User: My target is a bacterial nucleoside 2-deoxyribosyltransferase: MIKVFLGGTCNESTWRDILVNLLEIDYFNPVVDDWTKECMEEEIKQRNSCDYVLYVLTPLMTGTYAIAEAVDDSNKRPEKTLFCYLEKDMNEKGKFPVFSKGQLRSLGQVRSMIKQNGAKTFETLAQIADYLNKVS

My starting nanobody is: QVKLQESGGGLVQPGGSLRLSCASSVPRERFNLMGWYRQAPGKQRELVAGIVIYGIIVYADSVKGRFTISRDDAKNTVFLQMNSLTTEDTAVYYCNARRRVGGEIDRYWGQGTQVTVSS

Structure prediction before any mutation:
Amino acid sequence: MIKVFLGGTCNESTWRDILVNLLEIDYFNPVVDDWTKECMEEEIKQRNSCDYVLYVLTPLMTGTYAIAEAVDDSNKRPEKTLFCYLEKDMNEKGKFPVFSKGQLRSLGQVRSMIKQNGAKTFETLAQIADYLNKVS
Amino acid sequence: QVKLQESGGGLVQPGGSLRLSCASSVPRERFNLMGWYRQAPGKQRELVAGIVIYGIIVYADSVKGRFTISRDDAKNTVFLQMNSLTTEDTAVYYCNARRRVGGEIDRYWGQGTQVTVSS
């Protein structure tokens, strides 16, 4: 069974919940309530063993590390790297944040870089699920 | 037991419209996904449109802008309005629902309804 690592924005984002209901394949969700060394070690193991590593960025992101990870992976393992950013998100409290125009321009440049490295990019969760459900 | 009943398929000329219905024996809000898949001869079954958790609506790229999914919660029914149909939309259309109970996902399929777009 093909398996995808669900990397990217955390922070109470709902994107993973939506995506897993569209997926027909196995997935690993690295989001945990309490961080431990065991959780970090399992995350590393799963990222290395999954057939695909997906990075989804949403307006709920607070740091930039996932961008660096996605670009680095797209250089080193383009065939396993999947990237998407969503223009808006809904958190678990019902808020609907959006990226600014400047952020969207910058994320578009990141997407172009990742694509030039040979990795796959997407614009929607439905596109991601359609791709992954068909490769198995 | 959950039962899904589709209706509304048929033969239509290119550019025409059809409206599919799927009635459920249980309320839609019990599902994590309720929507429509289609399968053309010799192809894999693919998602067309769905209502997912949080009321989020998703569409396949090939139908976006032409198809609209909607619901009537009083009748436990989901609709697919299909406009500007082309021969590439010819397929059997299936109602599908998923329900997550604990860590398990139950999947329910309707019997399918044929949509044929032909001159």
């Amino acid at each position: 069974m093909i398996k995808v690592f669900l990397g990217g924005t955390c922070n109470e984002s709902t994107w993973r919940d939506i995506l897993v209901n569209l997926l027909e394949i196995d997935y690993f969700n690295p989001v945990v309530d309490d961080w431990t060394k065991e959780c970090m070690e399992e995350e590393i193991k799963q990222r290395n063993s999954c057939d695909y590593v997906l990075y989804v960025l949403t307006p709920l992101m607070t740091g930039t590390y996932a961008i660096a990870e996605a670009v680095d992976d797209s250089n080193k393992r383009p065939e396993k790297t999947l990237f998407c950013y969503l223009e808006k998100d809904m958190n678990e409290k019902g808020k609907f944040p959006v990226f600014s125009k400047g952020q969207l321009r910058s994320l578009g440049q990141v997407r172009s870089m990742i694509k030039q490295n040979g990795a796959k990019t997407f614009e929607t969760l439905a596109q991601i699920a359609d791709y992954l459900n068909k490769v198995s | 037991q959950v039962k899904l009943q589709e209706s509304g398929g048929g033969l239509v000329q290119p550019g025409g419209s059809l409206r599919l219905s799927c009635a459920s024996s249980v309320p839609r809000e019990r599902f994590n996904l309720m929507g429509w898949y289609r399968q053309a001869p010799g192809k894999q079954r693919e998602l067309v449109a769905g209502i997912v958790i949080y009321g989020i609506i998703v569409y396949a790229d090939s139908v976006k802008g032409r198809f609209t999914i909607s619901r009537d919660d009083a009748k436990n029914t989901v609709f697919l309005q299909m406009n500007s149909l082309t021969t590439e939309d010819t397929a059997v259309y299936y109602c599908n629902a998923r329900r997550r109970v604990g860590g398990e996902i139950d999947r329910y399929w309707g019997q399918g309804t044929q949509v044929t777009v032909s001159s």

How does it sit?

Model: All structures and outcomes here are computed, not measured. Numbering runs sequentially along each chain.

The binder's CDR2 covers target Thr14, Asp17, Ile18 and Leu22, around one helix. In CDR3, Arg98 and Arg107 form salt bridges with target Glu24, while framework residues reach target Gln127 and Lys134. Each variant is compared with the template, the best design so far.

User: What's the likely effect of swapping binder Leu33 to Met?

Model: Likely a gain in binding, so it becomes the template. In CDR1, leucine only grazes target Asn21 and Leu22, whereas methionine rests against both, probably through its longer, flexible reach. Binder Tyr37 and Leu47 also engage Leu22, although Asn32 loosens from Asn21.

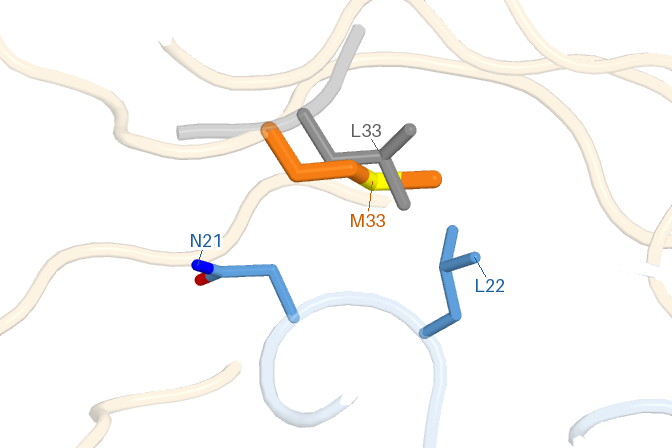
Leu33 to Met beside target Asn21 and Leu22, with the old side chain gray, the new orange and the target blue. Here and below, any dashes link polar atoms that lie close in one sampled model; the discussion ignores those that don't recur across predictions.

User: Does the Tyr59 to Asn variant enhance binding?

Model: No, predicted binding falls. Either side chain at this CDR2 position merely brushes target Ala126, so the contacts don't explain the loss.

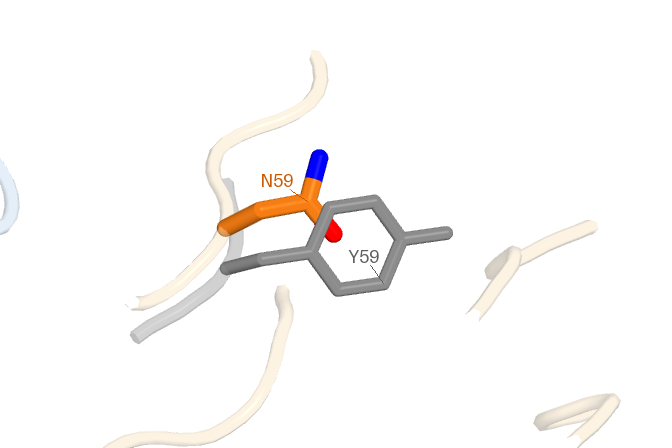
Tyr59 to Asn, with no target residue close enough to draw.

User: Would Tyr59 to Val, Arg98 to Ser and Ile105 to Val make a stronger or weaker candidate?

Model: Weaker, the prediction suggests. Serine hydrogen-bonds to target Asn21 but loses arginine's bond to the Leu23 backbone, perhaps for lack of length. In CDR3, position 105 shifts from target Val20 to Tyr27, while 59 stays marginal. No single swap can be blamed.

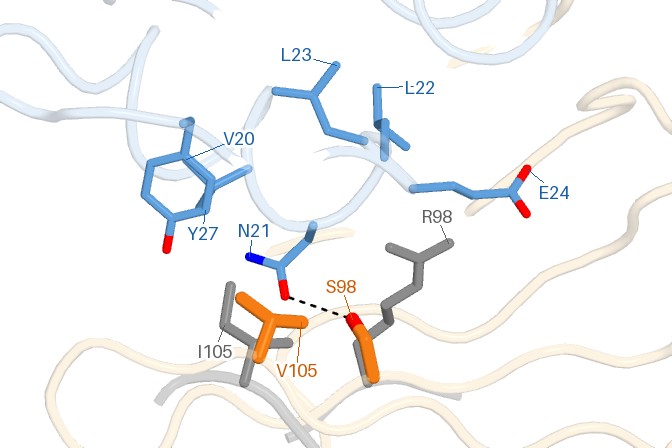
Arg98 to Ser and Ile105 to Val near target Val20, Asn21, Leu23 and Tyr27.

User: Explain briefly how Val52 to Tyr with Arg107 to Val changes binding.

Model: It sharply erodes predicted binding, leaving no reliable pose. Binder Val52 sits against target Ile18, where a large ring may not fit. Valine at 107 also cannot make arginine's side-chain hydrogen bond to the target's Leu23 backbone.

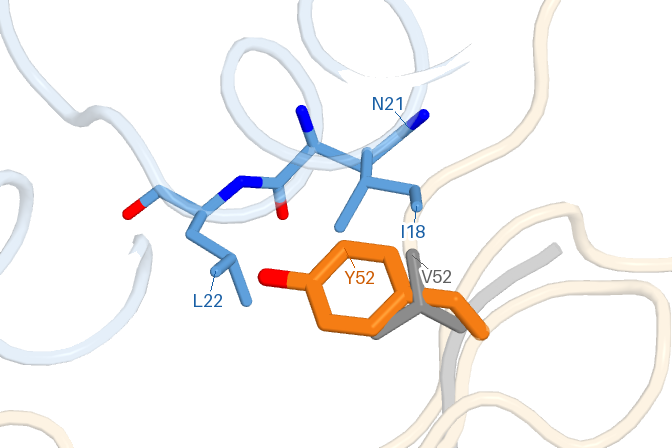
Val52 to Tyr, laid onto the template's pose, near target Ile18, Asn21 and Leu22.

User: My colleague thinks Arg98 to Gln binds more poorly than the template. Is that true?

Model: Yes, predicted binding is far poorer. Glutamine still touches target Asn21 but bonds to its backbone instead of Leu23's, and binder Tyr37 and Val58 lose hold of target Leu22. Arginine's long reach and charged tip may help seat the surrounding interface.

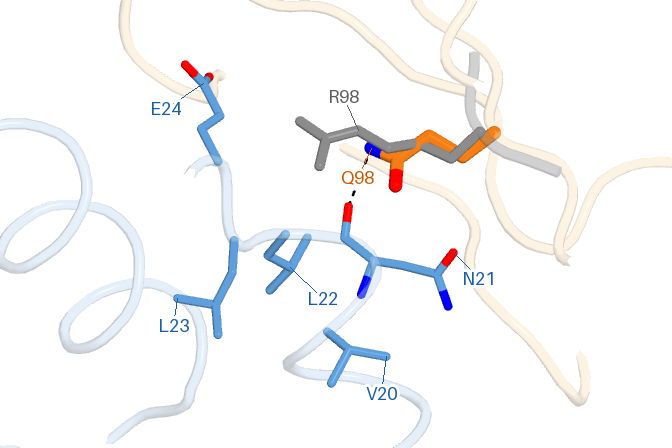
Arg98 to Gln near target Asn21, Leu22 and Leu23.

User: What's the likely effect of Met33 to Thr?

Model: Likely a large loss, with no dependable pose. Short, branched threonine probably cannot span the gap to target Asn21 and Leu22, consistent with leucine's poorer reach.

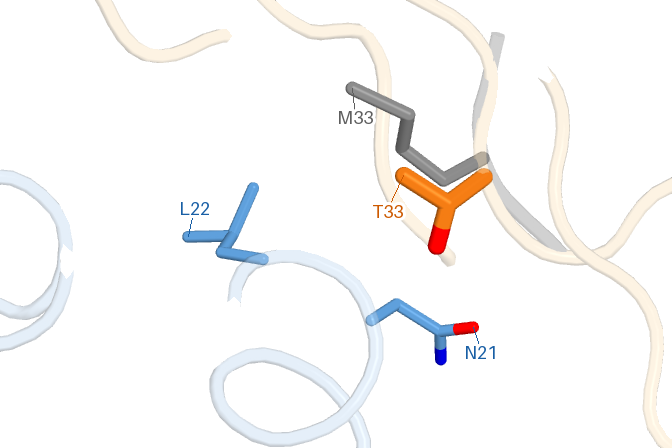
Met33 to Thr, laid onto the template's pose, beside target Asn21 and Leu22.

User: Does combining Asn32 to His, Tyr54 to Thr and Ile56 to Met enhance binding?

Model: No, predicted binding drops steeply and the pose becomes uncertain. In the template, Tyr54 lies against target Thr14 and Met90 and hydrogen-bonds to Asp17, a span threonine is unlikely to match. But Ile56, on target Ile18, and Asn32, skimming Asn21, change too, so the cause is unresolved.

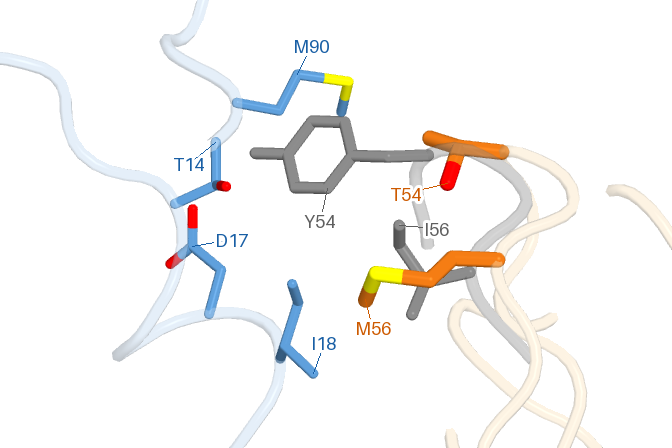
Tyr54 to Thr and Ile56 to Met, laid onto the template's pose, near target Thr14, Asp17, Ile18 and Met90.

User: Would Arg28 to Val, Ile53 to Val and Arg99 to Thr be stronger or weaker?

Model: Neither; predicted binding is about equal, so the template stays. Positions 28 and 99 make no lasting target contact before or after. Val53 keeps isoleucine's contact with target Asp17 and adds Ile18, with no evident net benefit.

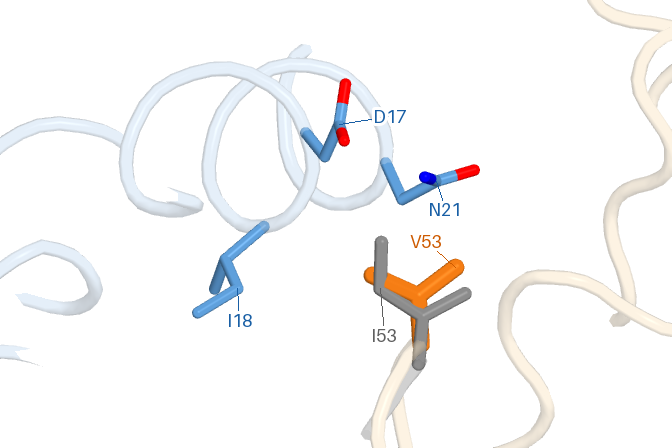
Ile53 to Val beside target Asp17, Ile18 and Asn21.

User: How does Arg98 to His with Ile105 to Phe change binding?

Model: It erodes predicted binding. Histidine bonds to target Asn21 but gives up the Leu23 backbone, while phenylalanine trades packing on Val20 for glancing contacts. Binder Tyr37 and Leu47 also release target Leu22. Either swap could be responsible.

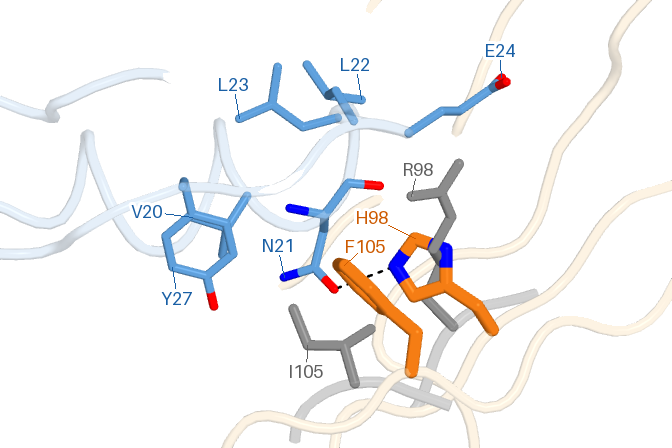
Arg98 to His and Ile105 to Phe near target Val20, Asn21, Leu22 and Leu23.

User: My colleague expects Gly55 to Asn with Arg107 to Met to bind more poorly. Is that so?

Model: No, it is predicted to bind more strongly and becomes the template. The contacts don't show why. Position 55 has no steady target partner either way, and methionine only skims target Leu23 and Glu24, losing arginine's backbone bond. Binder Arg100 also loses a salt bridge to target Asp17.

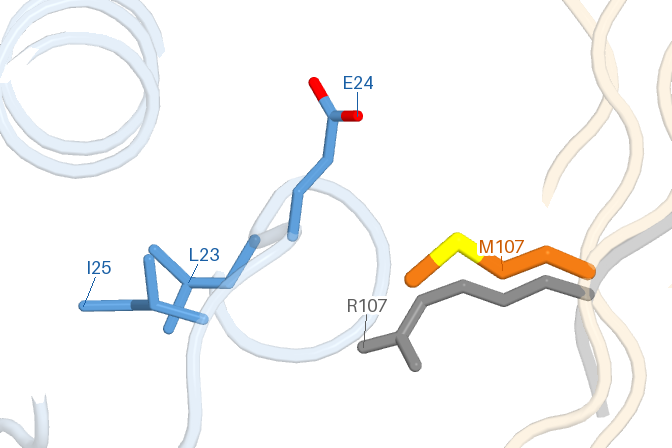
Arg107 to Met near target Leu23, Glu24 and Ile25.

User: What's the likely effect of Arg98 to Thr with Ile105 to Val?

Model: Likely a large loss, with no trustworthy pose. Arg98 lies along target Asn21 and Leu22 and bonds to the Leu23 backbone, while Ile105 covers Val20. Both replacements are shorter and may leave gaps, though the lone glutamine swap points suspicion at 98.

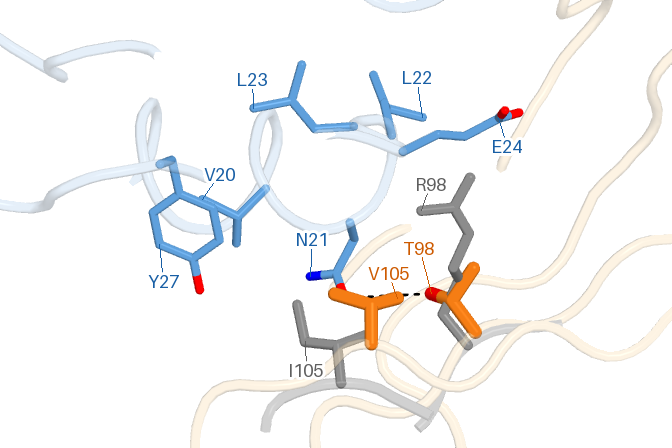
Arg98 to Thr and Ile105 to Val, laid onto the template's pose, near target Val20, Asn21, Leu22 and Leu23.

User: Does Val52 to Leu enhance binding?

Model: No, it greatly reduces predicted binding. Leucine keeps target Ile18 and adds Leu22, but binder Tyr37 and Leu47 lose Leu22, and Ile105 leaves target Val20. New polar contacts from Arg98 and Arg100 don't compensate. The extra bulk may wedge the surfaces apart, as tyrosine might.

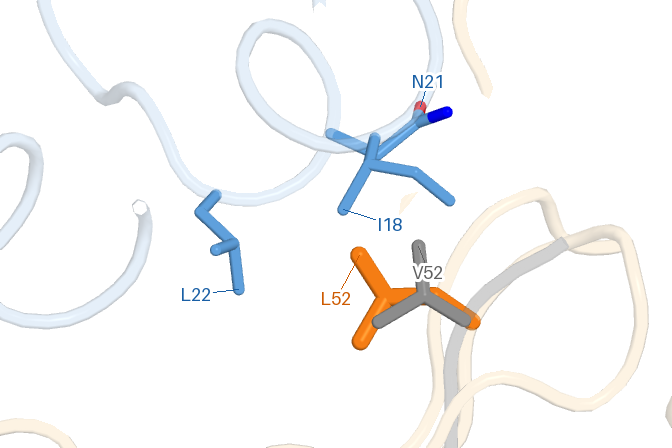
Val52 to Leu beside target Ile18 and Leu22.

User: Would Tyr54 to Phe with Arg98 to Lys be stronger or weaker?

Model: Much weaker, by prediction. Phenylalanine retains target Thr14 and Met90 but lacks the hydroxyl that bonds to Asp17. Lysine keeps the charge and the contact with target Asn21, yet loses Leu22 and the Leu23 backbone bond. Both lost hydrogen bonds may matter.

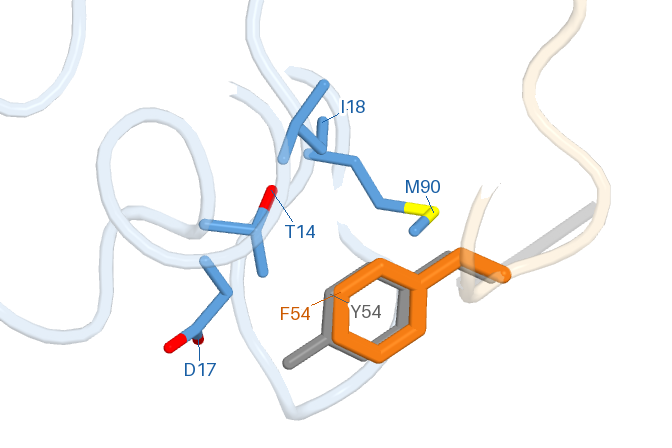
Tyr54 to Phe near target Thr14, Asp17 and Met90.

User: How do Ile53 to Val, Ile56 to Thr and Gly103 to Gln change binding?

Model: They boost predicted binding, and all three enter the template. In CDR3, glycine has no stable contact, whereas Gln103 lies against target Asp26 and Tyr27 and hydrogen-bonds to the latter's backbone. Val53 again adds target Ile18, which Thr56 touches as isoleucine does. Glutamine's hold on the target strand plausibly explains the gain, but it is not tested alone.

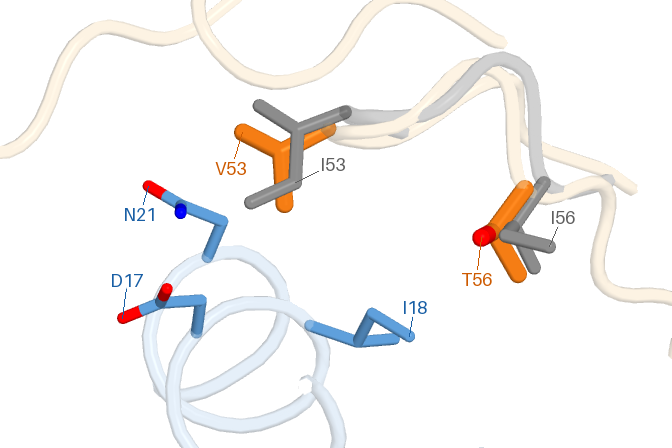
Ile53 to Val and Ile56 to Thr near target Asp17 and Ile18.

User: Is my colleague right that Val58 to Ile with Gly102 to Pro binds more poorly?

Model: Yes, according to the prediction. Isoleucine keeps target Leu22 and adds Ile18 and Ala126, while proline loses glycine's faint touch on Tyr27. Crowding at 58 or a stiffened CDR3 could outweigh the added contacts.

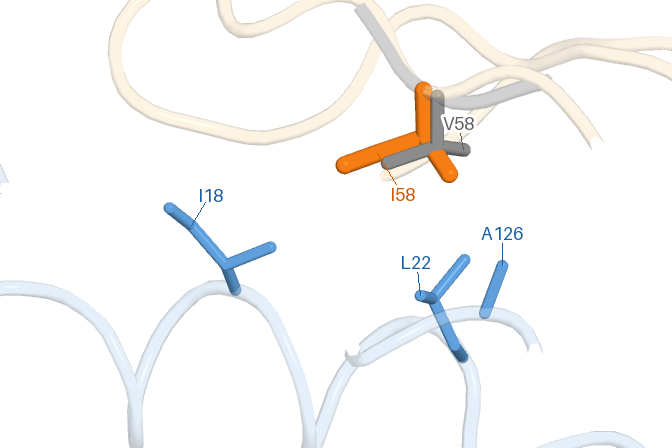
Val58 to Ile near target Ile18, Leu22 and Ala126.

User: What's the likely effect of Asn32 to Ile, Tyr59 to Asn and Arg100 to Tyr?

Model: Likely a large loss, with no convincing pose. The template's Arg100 rests on target Tyr27 and bonds to the backbones of Val20, Leu23 and Ile25, a network tyrosine's single hydroxyl could hardly reproduce. However, Asn32's contact with target Asn21 is also at stake, and Asn59 is unfavorable alone.

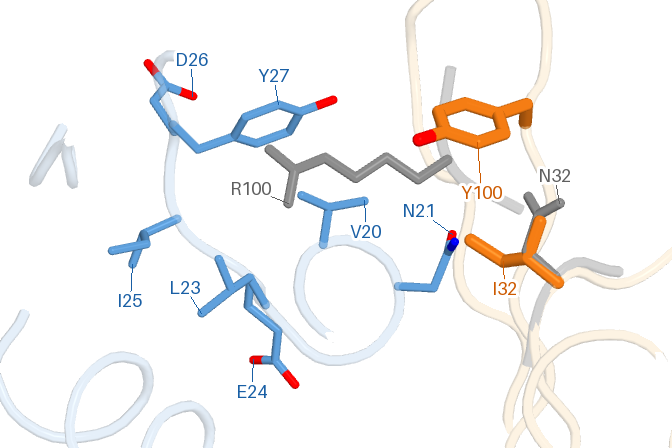
Arg100 to Tyr and Asn32 to Ile, laid onto the template's pose, near target Val20, Asn21, Leu23, Ile25 and Tyr27.

User: Which design is best overall?

Model: The one carrying Met33, Val53, Asn55, Thr56, Gln103 and Met107. It is predicted to bind far better than the start, with a confidently modelled interface.

Its sequence is: QVKLQESGGGLVQPGGSLRLSCASSVPRERFNMMGWYRQAPGKQRELVAGIVVYNTIVYADSVKGRFTISRDDAKNTVFLQMNSLTTEDTAVYYCNARRRVGQEIDMYWGQGTQVTVSS

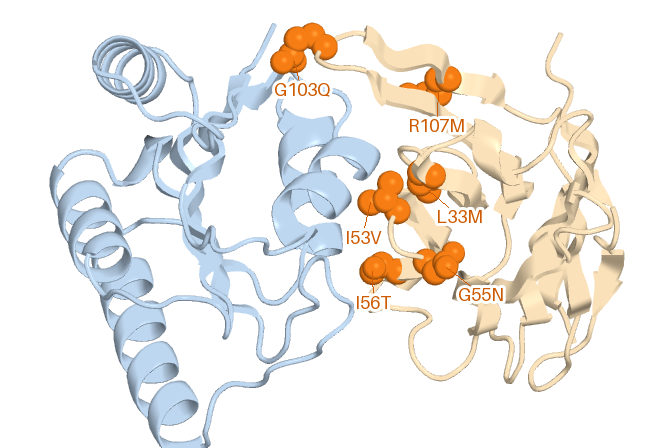
The final complex, with the target pale blue, the binder pale orange and changed side chains as orange spheres.

User: What does this target want from a binder?

Model: The predictions favor close nonpolar packing around target Ile18 and Leu22, from flexible methionine at binder position 33 and compact valines at 52 and 58. Tyr54 suits target Thr14 and Met90 while offering Asp17 a hydroxyl.

Along target Val20 to Tyr27, they favor long hydrogen-bond donors that reach the backbone: Arg98, Arg100 and probably Gln103. In the final design, Arg98 bonds to the target's Leu22 backbone and pairs with Glu24, while position 107 needs no charge.

They argue against replacing Arg98 or Tyr59, shortening Met33 and enlarging Val52. The evidence for 54, 58, 100 and 103 is less certain, since those change only alongside other positions.